The binder covered a largely helical surface of a bacterial RelE/ParE family toxin from a type II toxin-antitoxin system. The site ran along the target's C-terminal helix and took in neighbouring strands and a loop near the N-terminus. All structures and outcomes here were computed by a prediction model, not measured, and real binding may differ.

Target sequence: MEIRRYTTASGRCPVDEYLDRLQKEERAEVIAVLESLSREGLKTPLVSMRHIDGKLWELRISRTRIFYVVVFGNAMVLLHAYKKQGQKAPHGKIRTALQRMADALT

Starting antibody Fv: VH: EVQLVQSGAEVKKPGSSVKVSCKASGYTSSSAADSWVRQAPGQGLEWMGEILPSIDTAYYAQKFQGRVTITADESTSTAYMELSSLRSEDTAVYYCARQDFSAVSLTYWGQGTLVTVSS VL: NFMLTQPHSVSESPGKTVTISCTRSSGNIGDYSVQWYQQRPGSAPTTVIYRNKHRPSGVPDRFSGSIDSSSNSASLTISGLKTEDEADYYCQSSDDDSSYVVFGGGTKLTVL

Residues are numbered sequentially along each chain, not by an antibody scheme. At the start, heavy-chain E50 and light-chain Y100 both met target H91 and R95 on the helix. To either side, heavy-chain serines hydrogen-bonded to target D53, and the first light-chain CDR lay against the N-terminal loop. Each round was built on and compared with the reference, meaning the best design up to that point.

## Round 1

Heavy-chain E50R with light-chain Y100R was predicted to destabilize the complex greatly. Heavy-chain E50 had formed a salt bridge with target R95 and a hydrogen bond to target H91, while light-chain Y100 rested against target H91, G92 and R95. The variant could not be placed reliably on the target. Two new arginines facing a target arginine probably caused repulsion, although their separate effects were unknown.

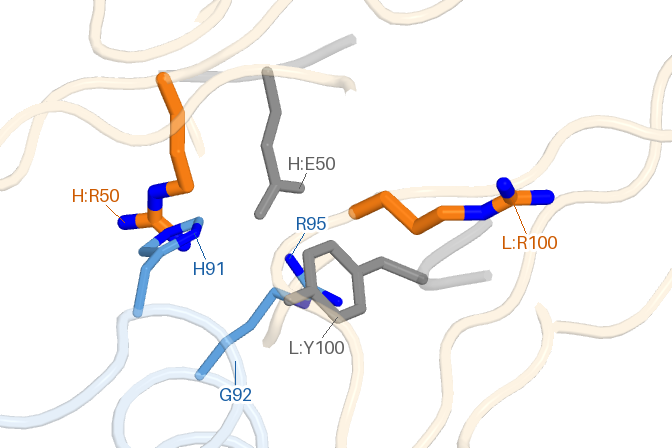
Heavy-chain E50R and light-chain Y100R beside target H91, G92 and R95, with old side chains in gray, new ones in orange and target residues in blue. The close-ups each come from a single predicted structure, whose polar contacts are dashed; the text counts only contacts that most of the models share.

## Round 2

The variant carrying heavy-chain T57S, A58T and Q99E was superior by the score and became the reference. Heavy-chain S57 hydrogen-bonded to target H91, which the threonine had only grazed, and heavy-chain position 58 stayed marginal. Heavy-chain E99 turned a hydrogen bond with target R95 into a salt bridge and added a hydrogen bond to target Q99. The new polar contacts at either position could have accounted for the gain.

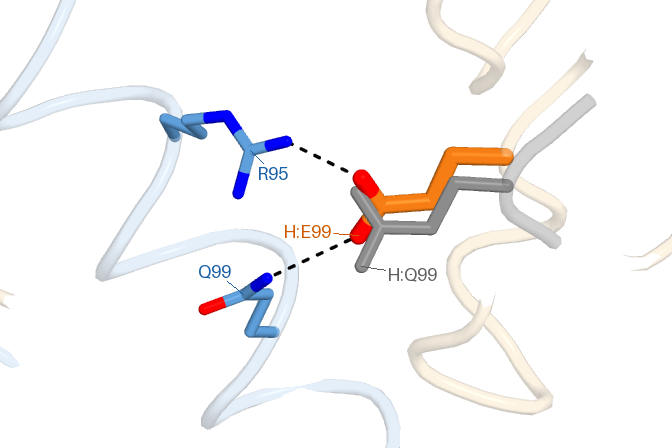
Heavy-chain Q99E with target R95 and Q99.

## Round 3

Heavy-chain V104T with light-chain D31V and D96N was predicted to be tolerated, with no clear change, so the reference stayed. Light-chain V31 gave up hydrogen bonds to target T8 and S10 and a salt bridge with target R12. Light-chain N96 lost contact with target H80 and T96, and heavy-chain T104 only brushed target Q99. That so much could go at no net cost suggested that these contacts contributed little, perhaps because water competes well for exposed polar groups.

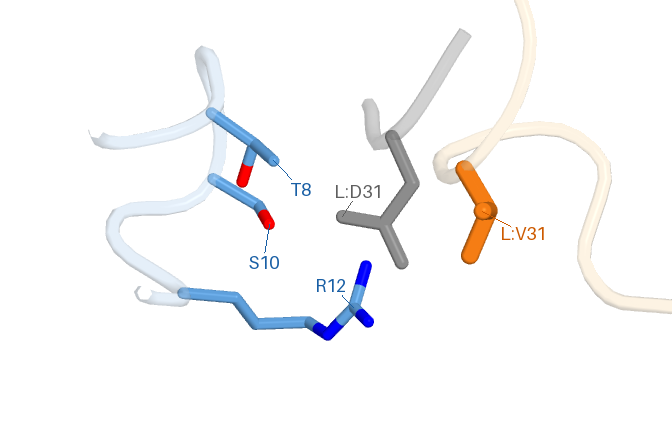
Light-chain D31V with target T8, S10 and R12.

## Round 4

Combining heavy-chain L52T and S54I with light-chain N28L gave a design inferior by the score. Heavy-chain T52 hydrogen-bonded to target H91 where the leucine had packed against it. Heavy-chain I54 made the opposite trade, replacing a hydrogen bond to target D53 with nonpolar contact, and light-chain L28 leaned on target R12. Covering a carboxylate without offering it a donor may have been costly, as may the loss of hydrophobic contact with the histidine.

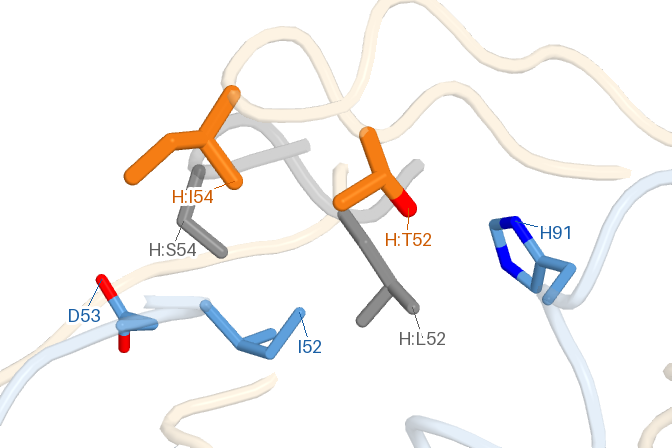
Heavy-chain S54I and L52T with target I52, D53 and H91.

## Round 5

Heavy-chain A33D and T58A left the design about level by the score and were not kept. Heavy-chain D33 brought a negative charge close to target D53, and the backbone of heavy-chain A58 hydrogen-bonded to target K88. The binder shifted, so that heavy-chain L52 moved from target H91 to I94 and heavy-chain W47 met the histidine instead. New contacts in this pose may have offset the unfavorable pairing of charges.

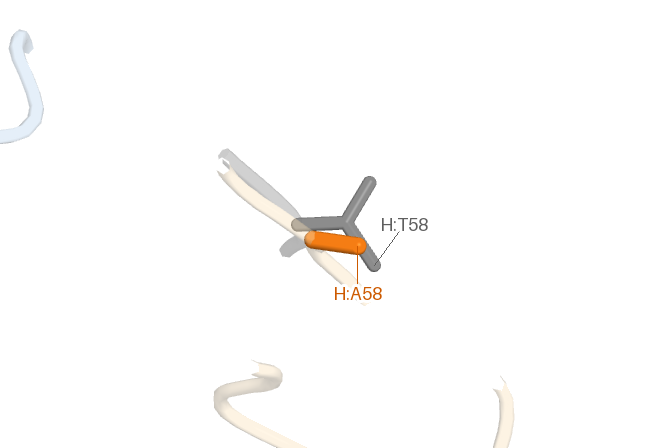
Heavy-chain T58A, with the old binder laid onto the new pose and no target residue near enough to be drawn.

## Round 6

Together, heavy-chain S54Y and light-chain G30H and D96S were predicted to be severely damaging. In the reference, heavy-chain S54 hydrogen-bonded to target D53, light-chain G30 paired backbone to backbone with target A9, and light-chain D96 engaged target H80 and T96. No dependable pose emerged for the variant, so its contacts could not be read. Bulky rings replacing two small, closely placed residues were a plausible cause.

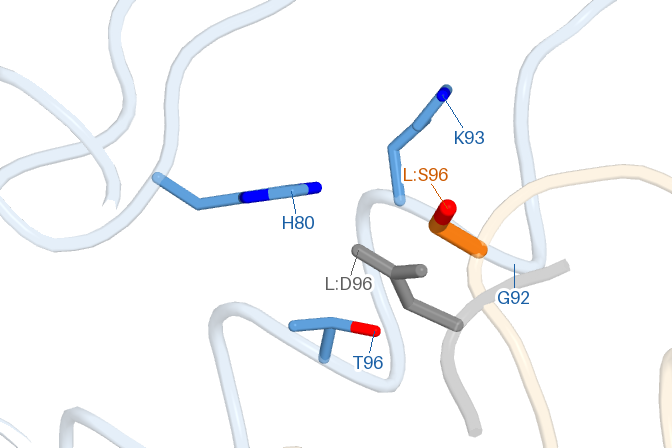
Light-chain D96S with target H80, G92, K93 and T96.

## Round 7

The heavy-chain pair S31I and I55W was predicted to destabilize the complex. Heavy-chain I31 reached target L98 but lacked the serine's hydrogen bond to target D53. Heavy-chain W55 spread over target I52, D53, I94 and L98, whereas the isoleucine had touched only target I94. The broader contact did not pay, possibly because the target aspartate was again being covered while losing a polar partner.

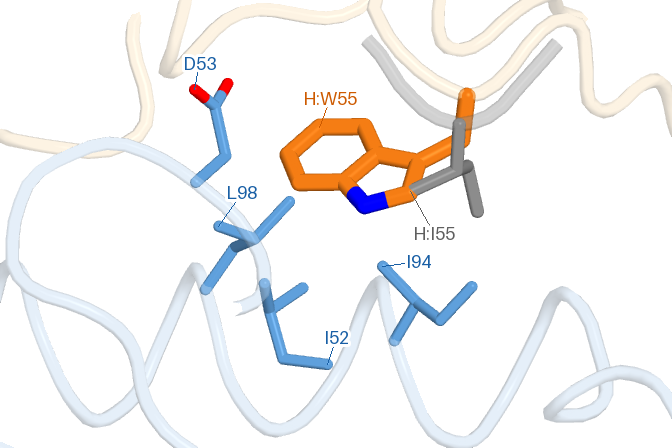
Heavy-chain I55W with target I52, D53, I94 and L98.

## Round 8

With heavy-chain L52K and light-chain R51Y, the design was far inferior by the score. Heavy-chain L52 had lain against target H91, and light-chain R51 had made a salt bridge with target D103 and a hydrogen bond to target T106. The variant's placement was uncertain. The lysine may have brought positive charge too near the basic part of the helix, and tyrosine could not have supplied the salt bridge, but neither substitution was tested alone.

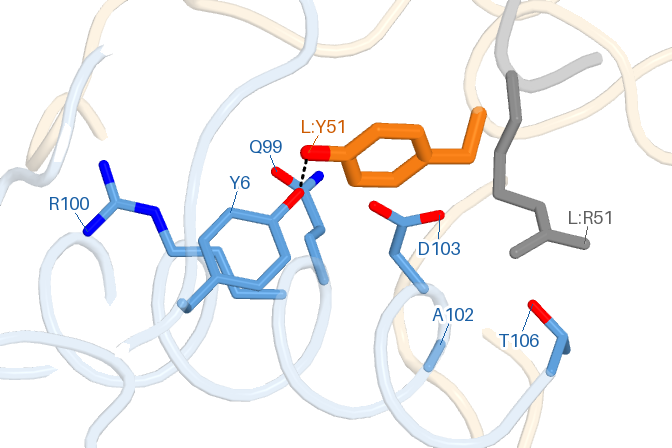
Light-chain R51Y with target Y6, Q99, R100, A102, D103 and T106.

## Round 9

Heavy-chain L52T, now with light-chain N28Y and D96T, was predicted to destabilize the complex strongly. The replaced leucine had contacted target H91, the aspartate had engaged target H80 and T96, and the asparagine had skimmed target S10. With no trustworthy pose for the variant, the contacts did not explain the size of the loss. Heavy-chain L52T had been part of a milder decline in round 4, which suggested that the accompanying substitutions mattered.

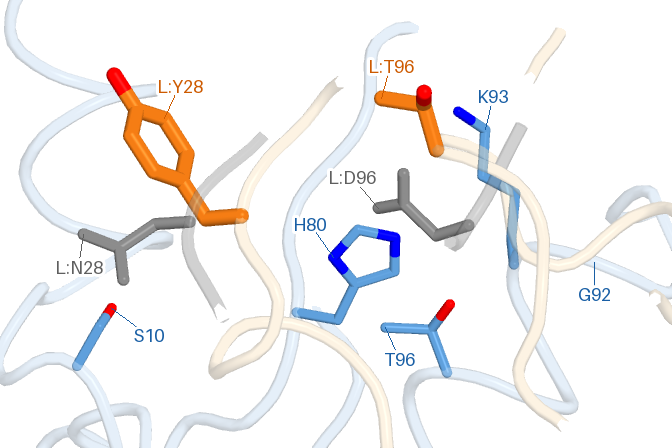
Light-chain D96T and N28Y with target S10, H80, G92, K93 and T96.

## Round 10

On its own, heavy-chain S57H was predicted to be damaging. The serine's hydrogen bond to target H91 gave way to glancing contacts with target K88, A89, H91 and I94. The larger ring apparently could not reproduce the geometry of the small hydroxyl, and added packing between light-chain R51 and target D103 did not make up for it.

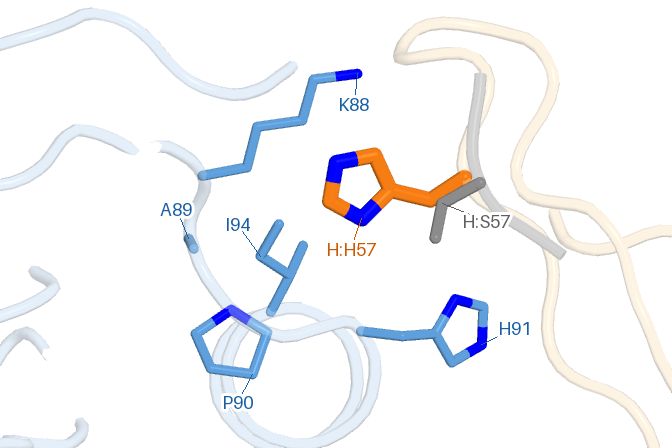
Heavy-chain S57H with target K88, A89, P90, H91 and I94.

## Round 11

Pairing heavy-chain E50R with light-chain G30R produced a variant far inferior by the score. It had no credible docked arrangement to compare with the reference, in which heavy-chain E50 held target H91 and R95 and light-chain G30 bonded to the backbone of target A9. Charge reversal beside target R95 was again a likely cause. However, the glycine had also been replaced in round 6, so either position could have been responsible.

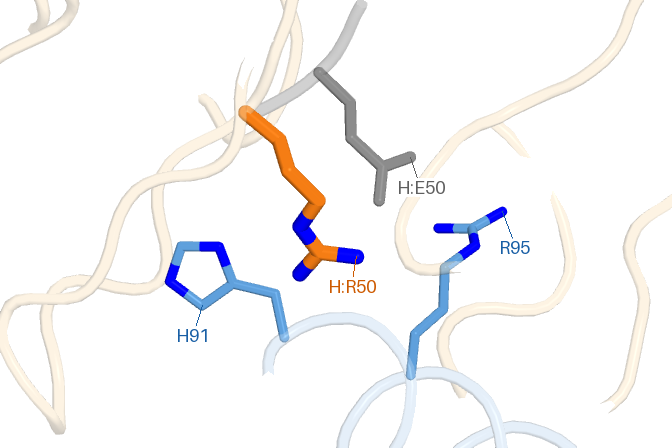
Heavy-chain E50R with target H91 and R95.

## Round 12

The single substitution light-chain D31I was predicted to be tolerated, about matching the reference without replacing it. Isoleucine still lay against target R12 but lost the salt bridge, along with the hydrogen bonds to target T8 and S10. In agreement with round 3, the charge at this position appeared dispensable despite its well-matched partners.

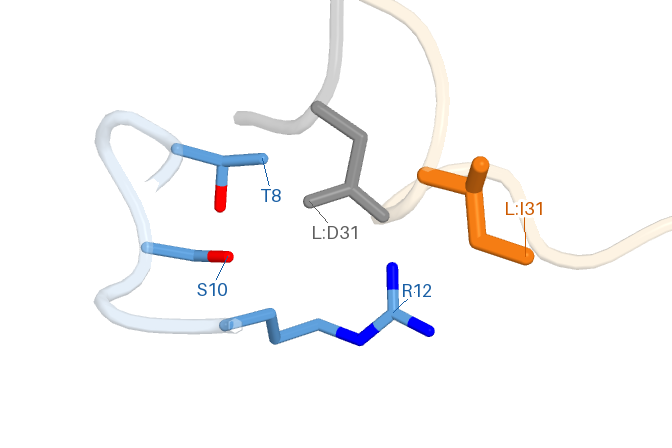
Light-chain D31I with target T8, S10 and R12.

## Round 13

Heavy-chain L52I and E99L were together predicted to be advantageous, and both entered the reference. Heavy-chain I52 preserved the packing against target H91. Heavy-chain L99 scarcely reached target R95, giving up the salt bridge there and the hydrogen bond to target Q99. The contacts did not explain the gain. Isoleucine may have fitted better, or leucine may have avoided the cost of stripping water from a glutamate; in either case, that salt bridge was not essential.

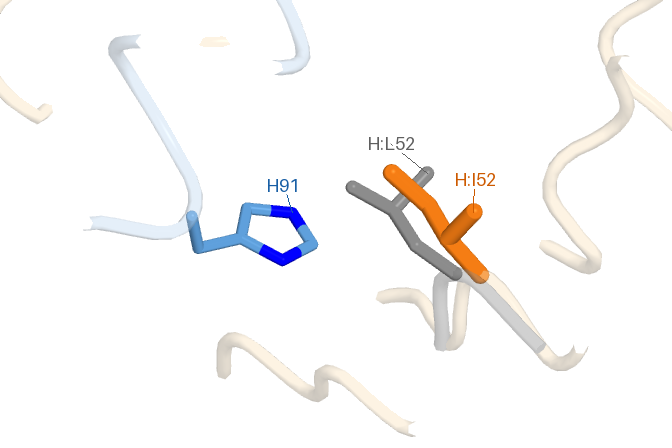
Heavy-chain L52I with target H91.

## Round 14

Heavy-chain S57T, a return to the starting residue, was inferior by the score. Serine had both hydrogen-bonded to and nestled against target H91, whereas threonine made no lasting contact with the target. Light-chain Y100 also lost a backbone hydrogen bond to target R95. Since threonine also has a hydroxyl, its extra methyl group probably hindered the required orientation, supporting the preference for serine seen in round 10.

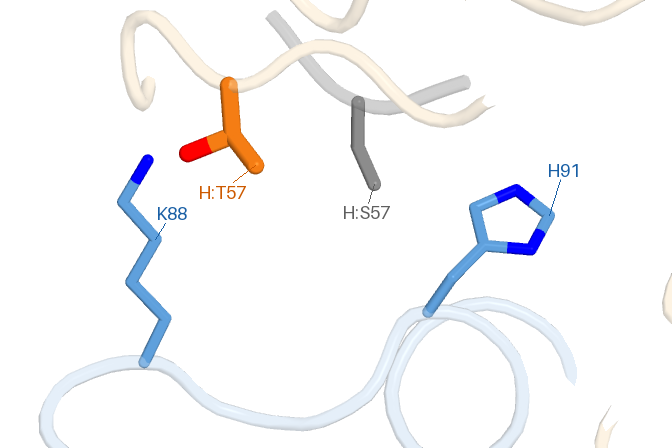
Heavy-chain S57T with target K88 and H91.

## Round 15

Light-chain Y100V alone was predicted to stabilize the complex greatly and was carried forward. Valine kept contact with target H91 and R95 but no longer touched target G92. Elsewhere, heavy-chain L99 took over from heavy-chain V104 against target Q99, light-chain N28 settled against target R12, and light-chain D31 gained a backbone hydrogen bond to target R100 while losing its bond to target S10. The smaller side chain may have let both chains seat more comfortably around the helix.

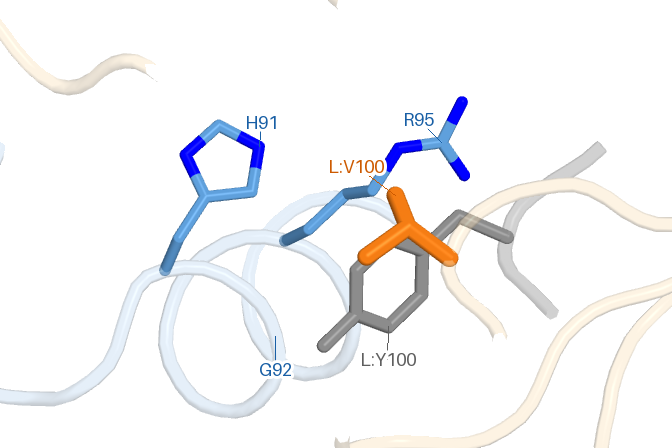
Light-chain Y100V with target H91, G92 and R95.

## Round 16

Adding heavy-chain L99R and A103P was predicted to be highly damaging, and neither was retained. Heavy-chain R99 made only faint contact with target Q99, where leucine had packed, while heavy-chain P103 rested on target T106. Light-chain N28 and D31 lost the contacts gained in the previous round. A positive charge near target R95 could have been responsible, as could a proline constraining the third heavy-chain CDR.

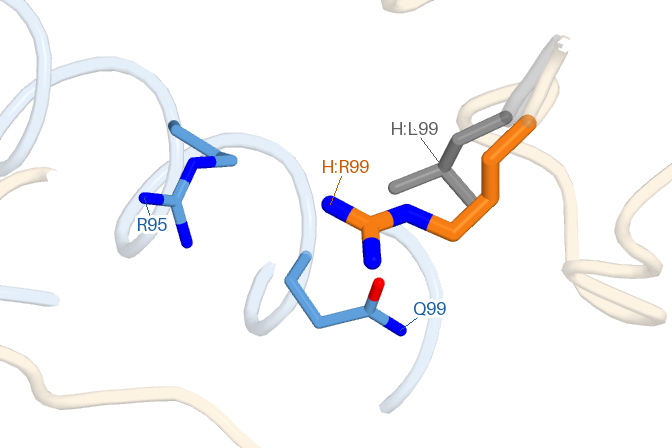
Heavy-chain L99R with target R95 and Q99.

## The resulting design and the target's preferences

The best design was that of round 15, far superior to the start by the score and with a confidently predicted interface. It differed from the start by heavy-chain L52I, T57S, A58T and Q99L and light-chain Y100V.

Final sequence: VH: EVQLVQSGAEVKKPGSSVKVSCKASGYTSSSAADSWVRQAPGQGLEWMGEIIPSIDSTYYAQKFQGRVTITADESTSTAYMELSSLRSEDTAVYYCARLDFSAVSLTYWGQGTLVTVSS VL: NFMLTQPHSVSESPGKTVTISCTRSSGNIGDYSVQWYQQRPGSAPTTVIYRNKHRPSGVPDRFSGSIDSSSNSASLTISGLKTEDEADYYCQSSDDDSSVVVFGGGTKLTVL

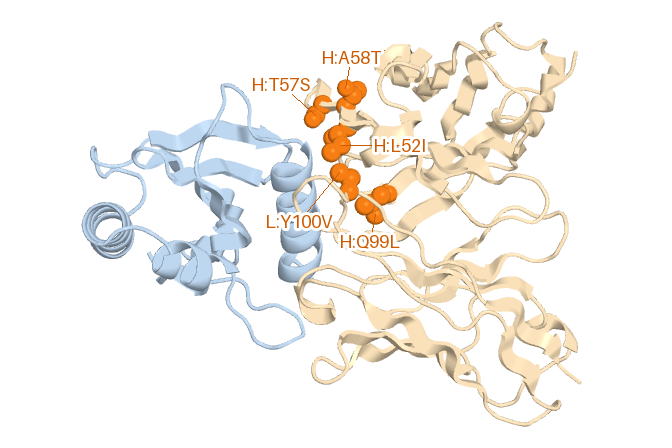
The whole final complex, with the target in pale blue, the binder in pale orange and side chains that differ from the start as orange spheres.

The predictions favored an interface centred on target H91 and R95. The clearest evidence, from single substitutions, was for a compact valine over tyrosine at light-chain 100 and a hydrogen-bonding serine over threonine or histidine at heavy-chain 57. Combined substitutions pointed less directly to an acidic residue at heavy-chain 50 and aliphatic side chains at heavy-chain 52 and 99.

Around that centre, the favored designs kept small hydroxyl side chains at heavy-chain 31 and 54 for target D53, and isoleucine at heavy-chain 55 for target I94. They also kept glycine at light-chain 30 against the target loop and arginine at light-chain 51 opposite target D103. Heavy-chain Y59 and F101 lay against the helix but were never varied, while light-chain 31 accepted nonpolar replacements.

The predictions disfavored variants that brought positive charge near target H91 and R95, crowded target D53 with large nonpolar groups, or put a bulky residue at light-chain 30, although each of these came with other substitutions. Overall, they favored compact side chains that fitted the helix over larger ones that merely touched more of the target.